# Shaping a minibinder around a tryptophan

A tryptophan stands out on our target, the cobalamin B12-binding domain-containing protein from Streptomyces. It sits at the start of a helix, just past a short loop, with nonpolar side chains and glutamates farther along. The binder has 64 residues and forms two helices joined by a loop.

Target sequence: MPGRFPPQKRHAIISSVSSDSHTWNLVFLQLLLEENDFEVTNLGACVPPDMLTERALELRPDLILLSSVNGHGGLQGADYVRELKGREELAGTPVVIGGKLGVAGEADRNLVPELLDAGFDGVFVGDEAVPEFLRYVGNLSMVTAA

Starting binder: NKLSKEEFLELYEEFQEEFDEGLEYIEKSGLPDEQIERILSRFEKKFERFNKLFKKFLEEQLKQ

A model of the two together, with the target as the first chain:
Amino acid sequence: MPGRFPPQKRHAIISSVSSDSHTWNLVFLQLLLEENDFEVTNLGACVPPDMLTERALELRPDLILLSSVNGHGGLQGADYVRELKGREELAGTPVVIGGKLGVAGEADRNLVPELLDAGFDGVFVGDEAVPEFLRYVGNLSMVTAA
Amino acid sequence: NKLSKEEFLELYEEFQEEFDEGLEYIEKSGLPDEQIERILSRFEKKFERFNKLFKKFLEEQLKQ
């Protein structure tokens, strides 16, 4: 009997917020996650919260990543995480957000604490966002193995 | 309903600006140089086919 199994790839859903039509940030994040042994479902731009939640319930990913670069992520992000975490099936699923979350000079106005308080498991902004995200997903493998 | 020549050129410029923004974001990501090179190559390939089609379309519009 074979006693060896290949490591299972973790699965991530990536999406933008409903008001953000940018796609290049999602392409980058997909490529980055794939290099880190994720299988990625890229839902694309302008995804409303109920659509993201329905897809997450169907796919039961190991990670849900929201990305916004138009400055609306700080305004809209809380609605997304509240809807996702309001479902018992997704309560233990990591939900994180990154990118340019505030409009013109407002990124520092308590957006990070506010988003964490709303239920995000991680908020990745600023010059160190990508390395911090990679450290997070590296540690995520250790945490979710339990 | 057909895009004017000016509207088309504006859309092309906006698309190029987004692509350039993506390149800069990747280069400044803080990733190791080898990883940046691999990601840039794949990022550019996803863009390449669209850019060829866009360029041919632009050439046709300029002939009109």

All structures and binding effects here are computed, not measured, and may be mistaken. Each trial is built on and compared with the best design so far, the current lead.

## 1. What does E18A do in the binder's first helix?

It is predicted to diminish binding, so the starting design stays. The glutamate rests against target H22 and W24, whereas alanine only grazes target S21 and W24. Binder F19 and F43 pick up contacts, but these apparently cannot replace a side chain long enough to reach the target's loop.

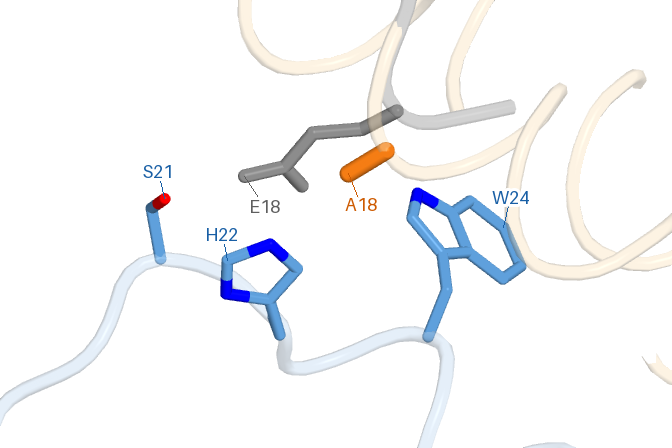
E18A beside target S21, H22 and W24, with the old side chain gray, the new one orange and target residues blue. In every panel, a dashed line is a polar contact in that particular model; a bond that most other predictions lack is treated as absent in the text.

## 2. How does F47W fare in the second helix?

This mutation is predicted to boost binding and joins the current lead. Phenylalanine touches only target W24, while tryptophan covers T23 as well, and binder F50 now meets target V27. The broader ring probably buries more of this end of the target helix.

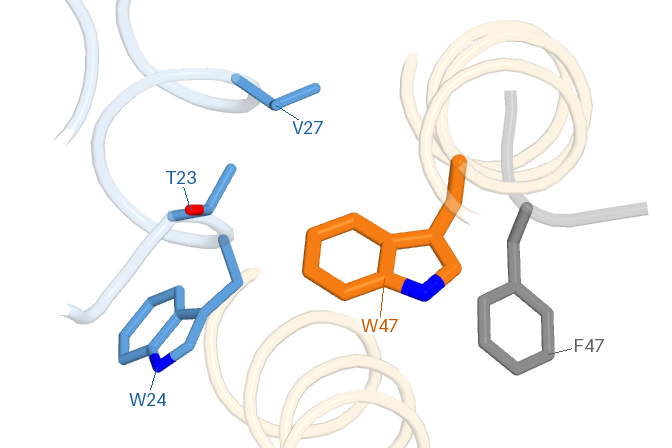
F47W with target T23, W24 and V27.

## 3. What happens when E18Y and R38L come together?

The pair is predicted to weaken binding severely and is dropped. In the current lead, binder E18 hydrogen-bonds to the backbone of target T23 and W24, and binder R38 forms a salt bridge with target E35. The variant has no reliable placement on the target. Tyrosine may crowd the loop, and leucine cannot pair with a charge, but we cannot apportion the blame.

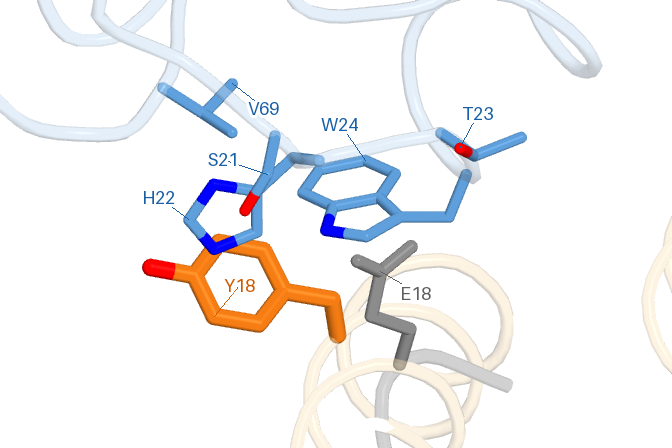
E18Y laid onto the earlier design's pose, with target S21, H22, T23, W24 and V69.

## 4. What follows from Y25F in the first helix?

The change is predicted to be neutral, and the current lead stands. Either ring lies against target W24, F28 and V130. These contacts are largely nonpolar, so the tyrosine's hydroxyl seems to add little.

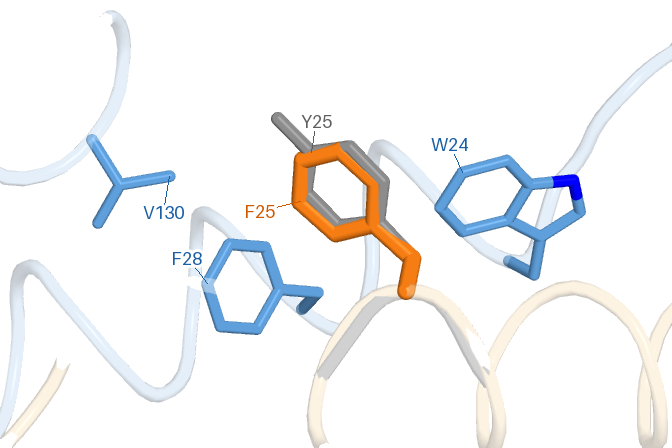
Y25F with target W24, F28 and V130.

## 5. And if Y25F is paired with E18Q?

Together they are predicted to strengthen binding, and both enter the current lead. Since Y25F alone made little difference, E18Q is the likely source, though the two may cooperate.

The contacts stay the same: glutamine still leans on target H22 and W24 and hydrogen-bonds to the backbone of T23 and W24. Perhaps a neutral amide keeps those bonds while paying less than a charged glutamate to shed its water.

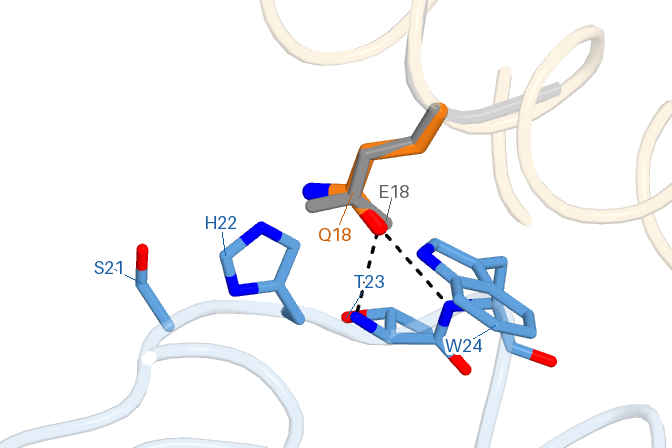
E18Q with target S21, H22, T23 and W24.

## 6. How does the first helix respond to I26F?

The variant is expected to be a much weaker binder and is set aside. Both side chains touch target F28, but binder E21 and F25 now lose hold of target W24, including E21's hydrogen bond. New contacts from binder F15, F43 and K46 do not compensate. The bulkier ring may be nudging its helix out of position.

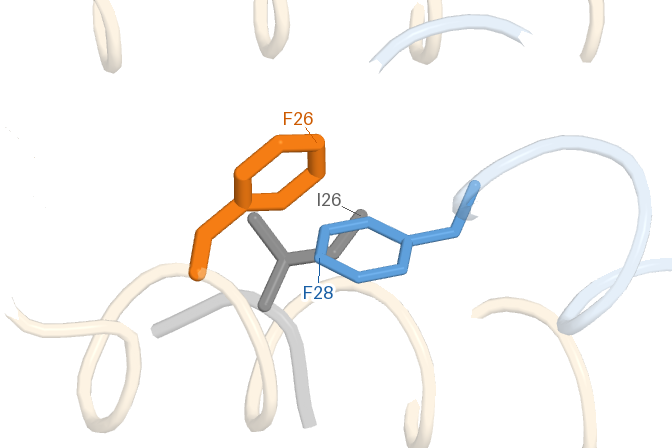
I26F with target F28.

## 7. What about Q61N, near the binder's C-terminus?

Predicted binding is essentially unchanged, so glutamine stays. Neither amide has a lasting contact with the target, and shortening one this far from the interface has little to disturb.

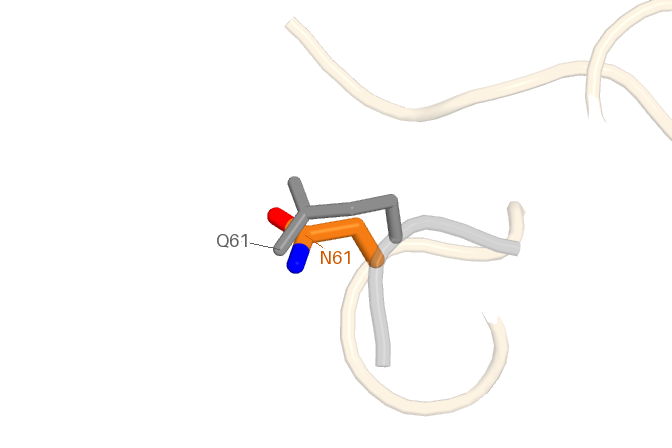
Q61N, with no target residue near enough to draw.

## 8. What does L31R do in the binder's loop?

It is predicted to be strongly deleterious and goes no further. The leucine nestles among target F28, L32 and V130, whereas the arginine variant yields no dependable bound structure. A plausible reason is that this greasy patch offers nothing to offset a buried positive charge.

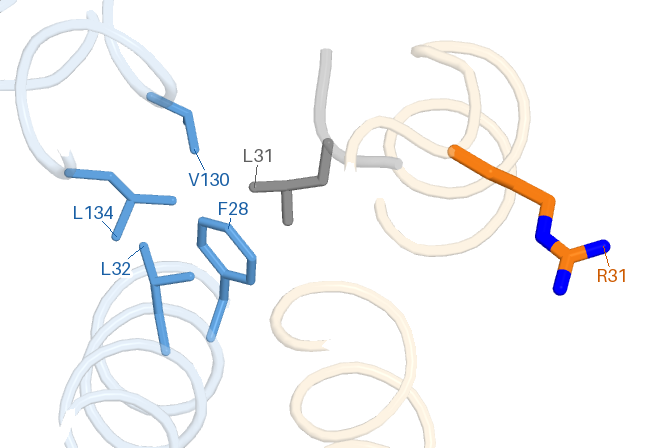
L31R laid onto the earlier design's pose, with target F28, L32, V130 and L134.

## 9. Where does E24K in the first helix leave us?

The mutation is predicted to be neutral and is not kept. It reverses a charge, but neither side chain steadily engages the target, so both presumably face mostly water.

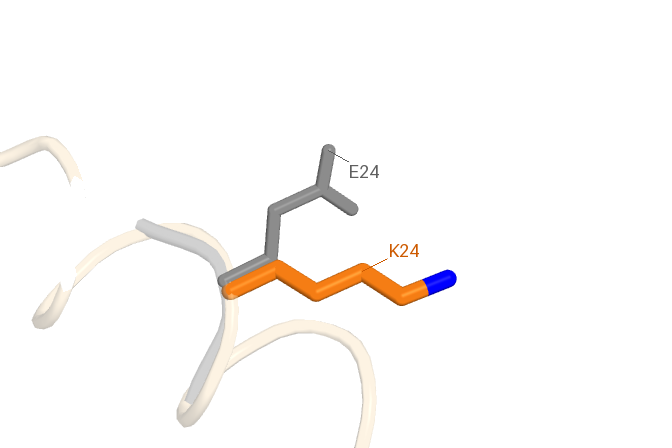
E24K, with no target residue within drawing range.

## 10. What comes of Q35M in the second helix?

Binding is predicted to stay about level, leaving the current lead in place. Glutamine hydrogen-bonds to target E35, while methionine simply rests against it. Binder L31 gains target L134, but binder K46 loses target L31 and binder W47 loses target V27. The changes may roughly cancel.

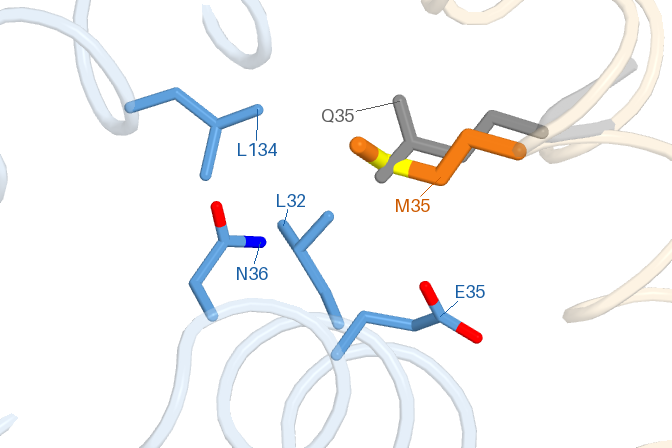
Q35M with target L32, E35, N36 and L134.

## 11. How does F25M play out?

It is predicted to diminish binding sharply, so phenylalanine remains. Methionine keeps target F28 and V130 but misses W24, and the binder shifts. Binder E21 also loses target W24, and binder L31 loses target F28, despite gains elsewhere. Given that tyrosine and phenylalanine behave alike here, a flat, rigid ring seems to be what spans this surface.

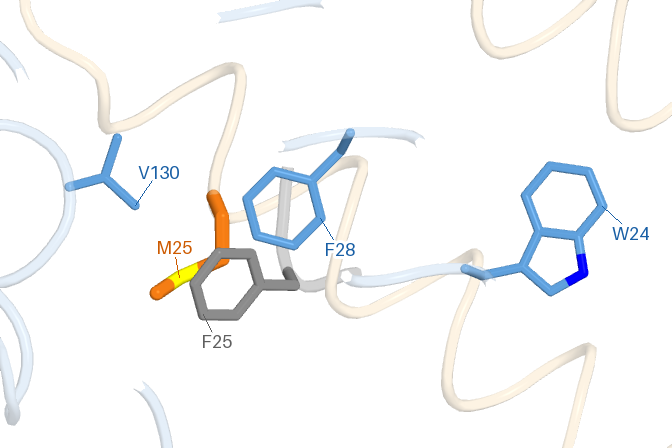
F25M with target W24, F28 and V130.

## 12. What is the effect of F50E in the second helix?

This mutation is predicted to be beneficial and is carried into the current lead. Glutamate touches target V27 just as phenylalanine does. Binder F15 gains target T23, while binder W47 gives up target V27. No new salt bridge appears, and the contacts do not clearly explain the gain. Removing a bulky ring may let the neighbors settle differently.

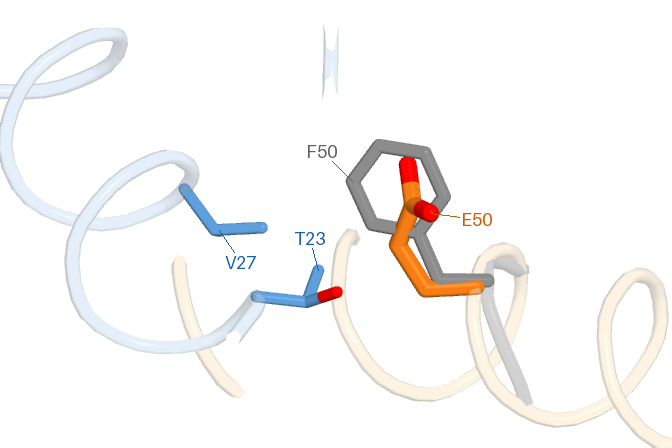
F50E with target T23 and V27.

## 13. What if E24K is combined with S29A in the loop?

The pair is predicted to have little effect on binding, and neither is adopted. Binder position 24 again stays clear of the target. At binder position 29, alanine meets target V130 as serine does, suggesting that this small contact needs no hydroxyl.

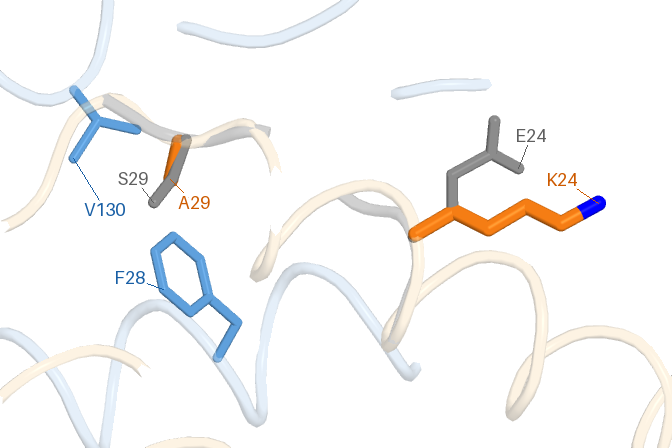
S29A and E24K, with target F28 and V130.

## 14. How does Q35M behave now that F50E is present?

Again it is predicted to be neutral, and glutamine is retained. The hydrogen bond to target E35 disappears, methionine only brushes target L32 and L134, and binder I39 gains target L31. That bond seems to be worth little, as is common where water can stand in.

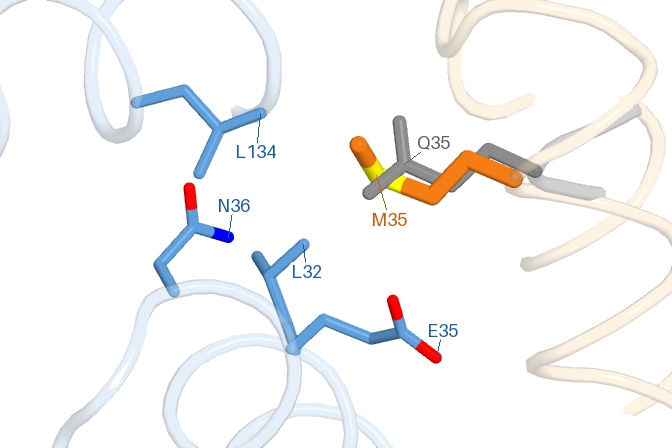
Q35M with target L32, E35, N36 and L134.

## 15. What do L31Y in the loop and I39V in the second helix do together?

They are predicted to weaken binding greatly, and both are discarded. Tyrosine keeps target F28 and L32 but trades V130 for L134. Valine keeps target F28 but no longer reaches E35. Binder Q35 loses its hydrogen bond to target E35, although binder K46 gains a salt bridge with target E34. Enlarging one side chain and shrinking another may spoil the fit, but either could be responsible.

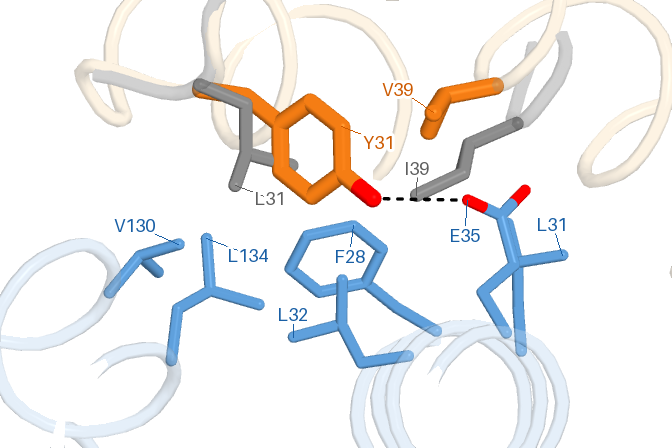
L31Y and I39V with target F28, L31, L32, E35, V130 and L134.

## 16. And Q35M alongside L11I in the first helix?

The variant is expected to bind about as well as the current lead, which stays. Binder position 11 has no persistent target contact with either side chain. Methionine once more swaps the hydrogen bond to target E35 for simple contact, apparently at little cost.

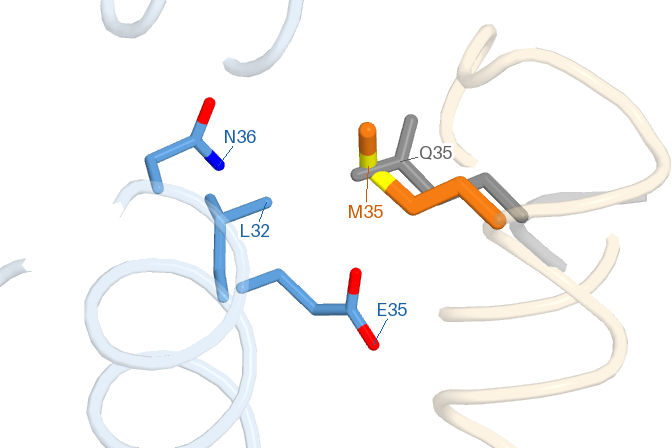
Q35M with target L32, E35 and N36.

## 17. What does Q18L bring?

This variant is expected to be a far weaker binder and is not taken up. Leucine touches target H22 but loses W24 and cannot make the backbone hydrogen bonds. Binder F15 also parts from target T23, and binder I39 and R42 from target E35. Taken with alanine and, less cleanly, tyrosine, this suggests the spot needs a slender side chain with a polar tip.

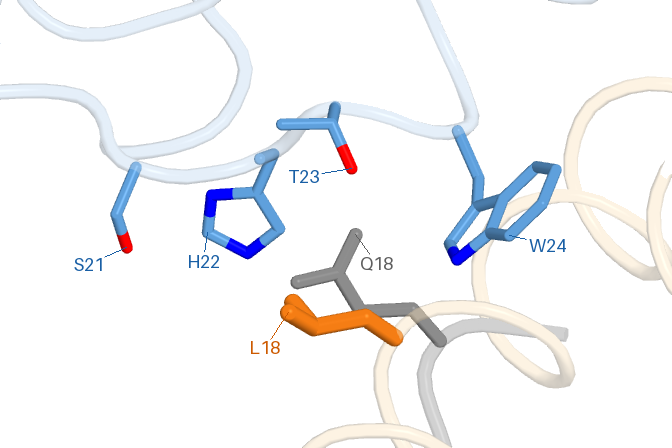
Q18L with target S21, H22, T23 and W24.

## 18. How does F15Q turn out in the first helix?

It is predicted to be deleterious, so the current lead keeps its phenylalanine. The ring lies against target T23, whereas glutamine finds no stable partner there. Binder Q18 gains a hydrogen bond to target T23, but binder E50 loses target V27. The ring's cover over the threonine probably counts for more than the added bond.

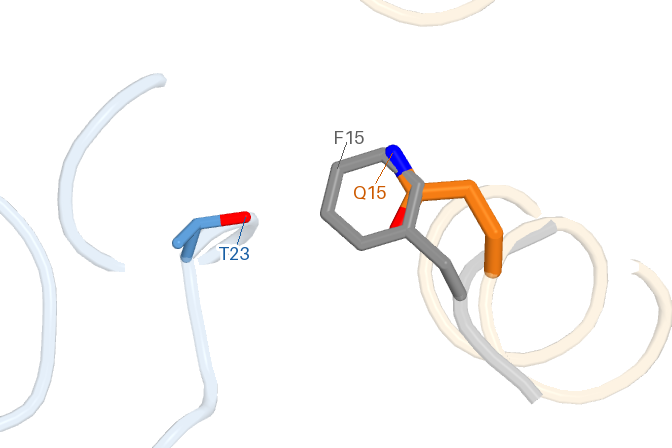
F15Q with target T23.

## 19. What happens with W47Y?

The mutation is predicted to diminish binding greatly, and tryptophan stays. Tryptophan lies across target T23 and W24. Tyrosine hydrogen-bonds to target T23 and the backbone of W24 and touches W24 and V27, while binder I39 gains target L31. These contacts look attractive and do not account for the loss. Since phenylalanine also trails tryptophan, the breadth of the double ring may be what matters.

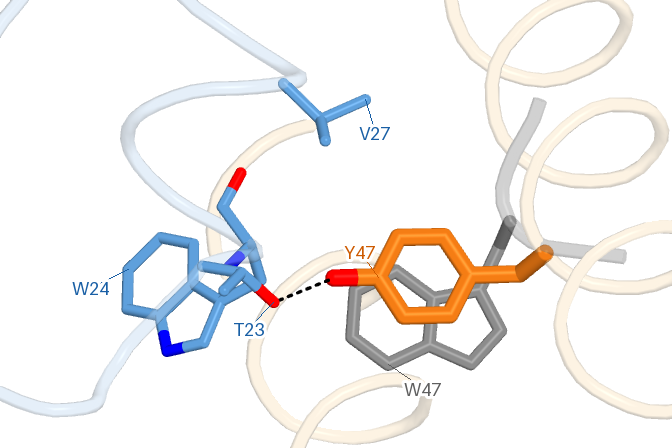
W47Y with target T23, W24 and V27.

## What does this target want from a binder?

The best design is the one from trial 12, carrying E18Q, Y25F, F47W and F50E. It is expected to be a much stronger binder than the start, and its interface is modelled with confidence.

Final binder: NKLSKEEFLELYEEFQEQFDEGLEFIEKSGLPDEQIERILSRFEKKWERENKLFKKFLEEQLKQ

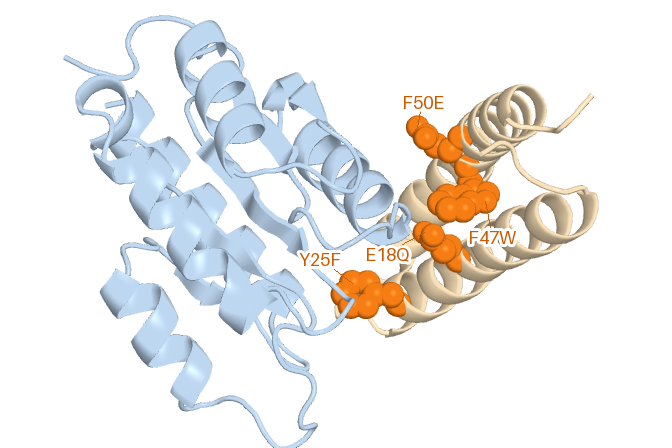
The final complex, with the target pale blue, the binder pale orange and the side chains that differ from the start as orange spheres.

The predictions favor enclosing target W24 with both rings and polar groups. On the binder, that means glutamine at 18 to meet the backbone of target T23 and W24, an aromatic ring at 25 to span target W24, F28 and V130, and tryptophan at 47. Binder F15 covers target T23, and glutamate is preferred to phenylalanine at binder position 50. Binder E21 and F43 also engage target W24, though neither is mutated here.

Around target F28, the predictions favor keeping the binder's aliphatic I26, L31 and probably I39. Binder R38 and R42 pair with target E35, but their individual worth is untested. Binder positions 11, 24, 29, 35 and 61 tolerate the mutations tried.

The predictions argue against a short or purely nonpolar side chain at binder position 18, extra bulk at 26, a positive charge at 31, losing the ring at 15 or 25, and a smaller ring at 47, even one that offers new hydrogen bonds.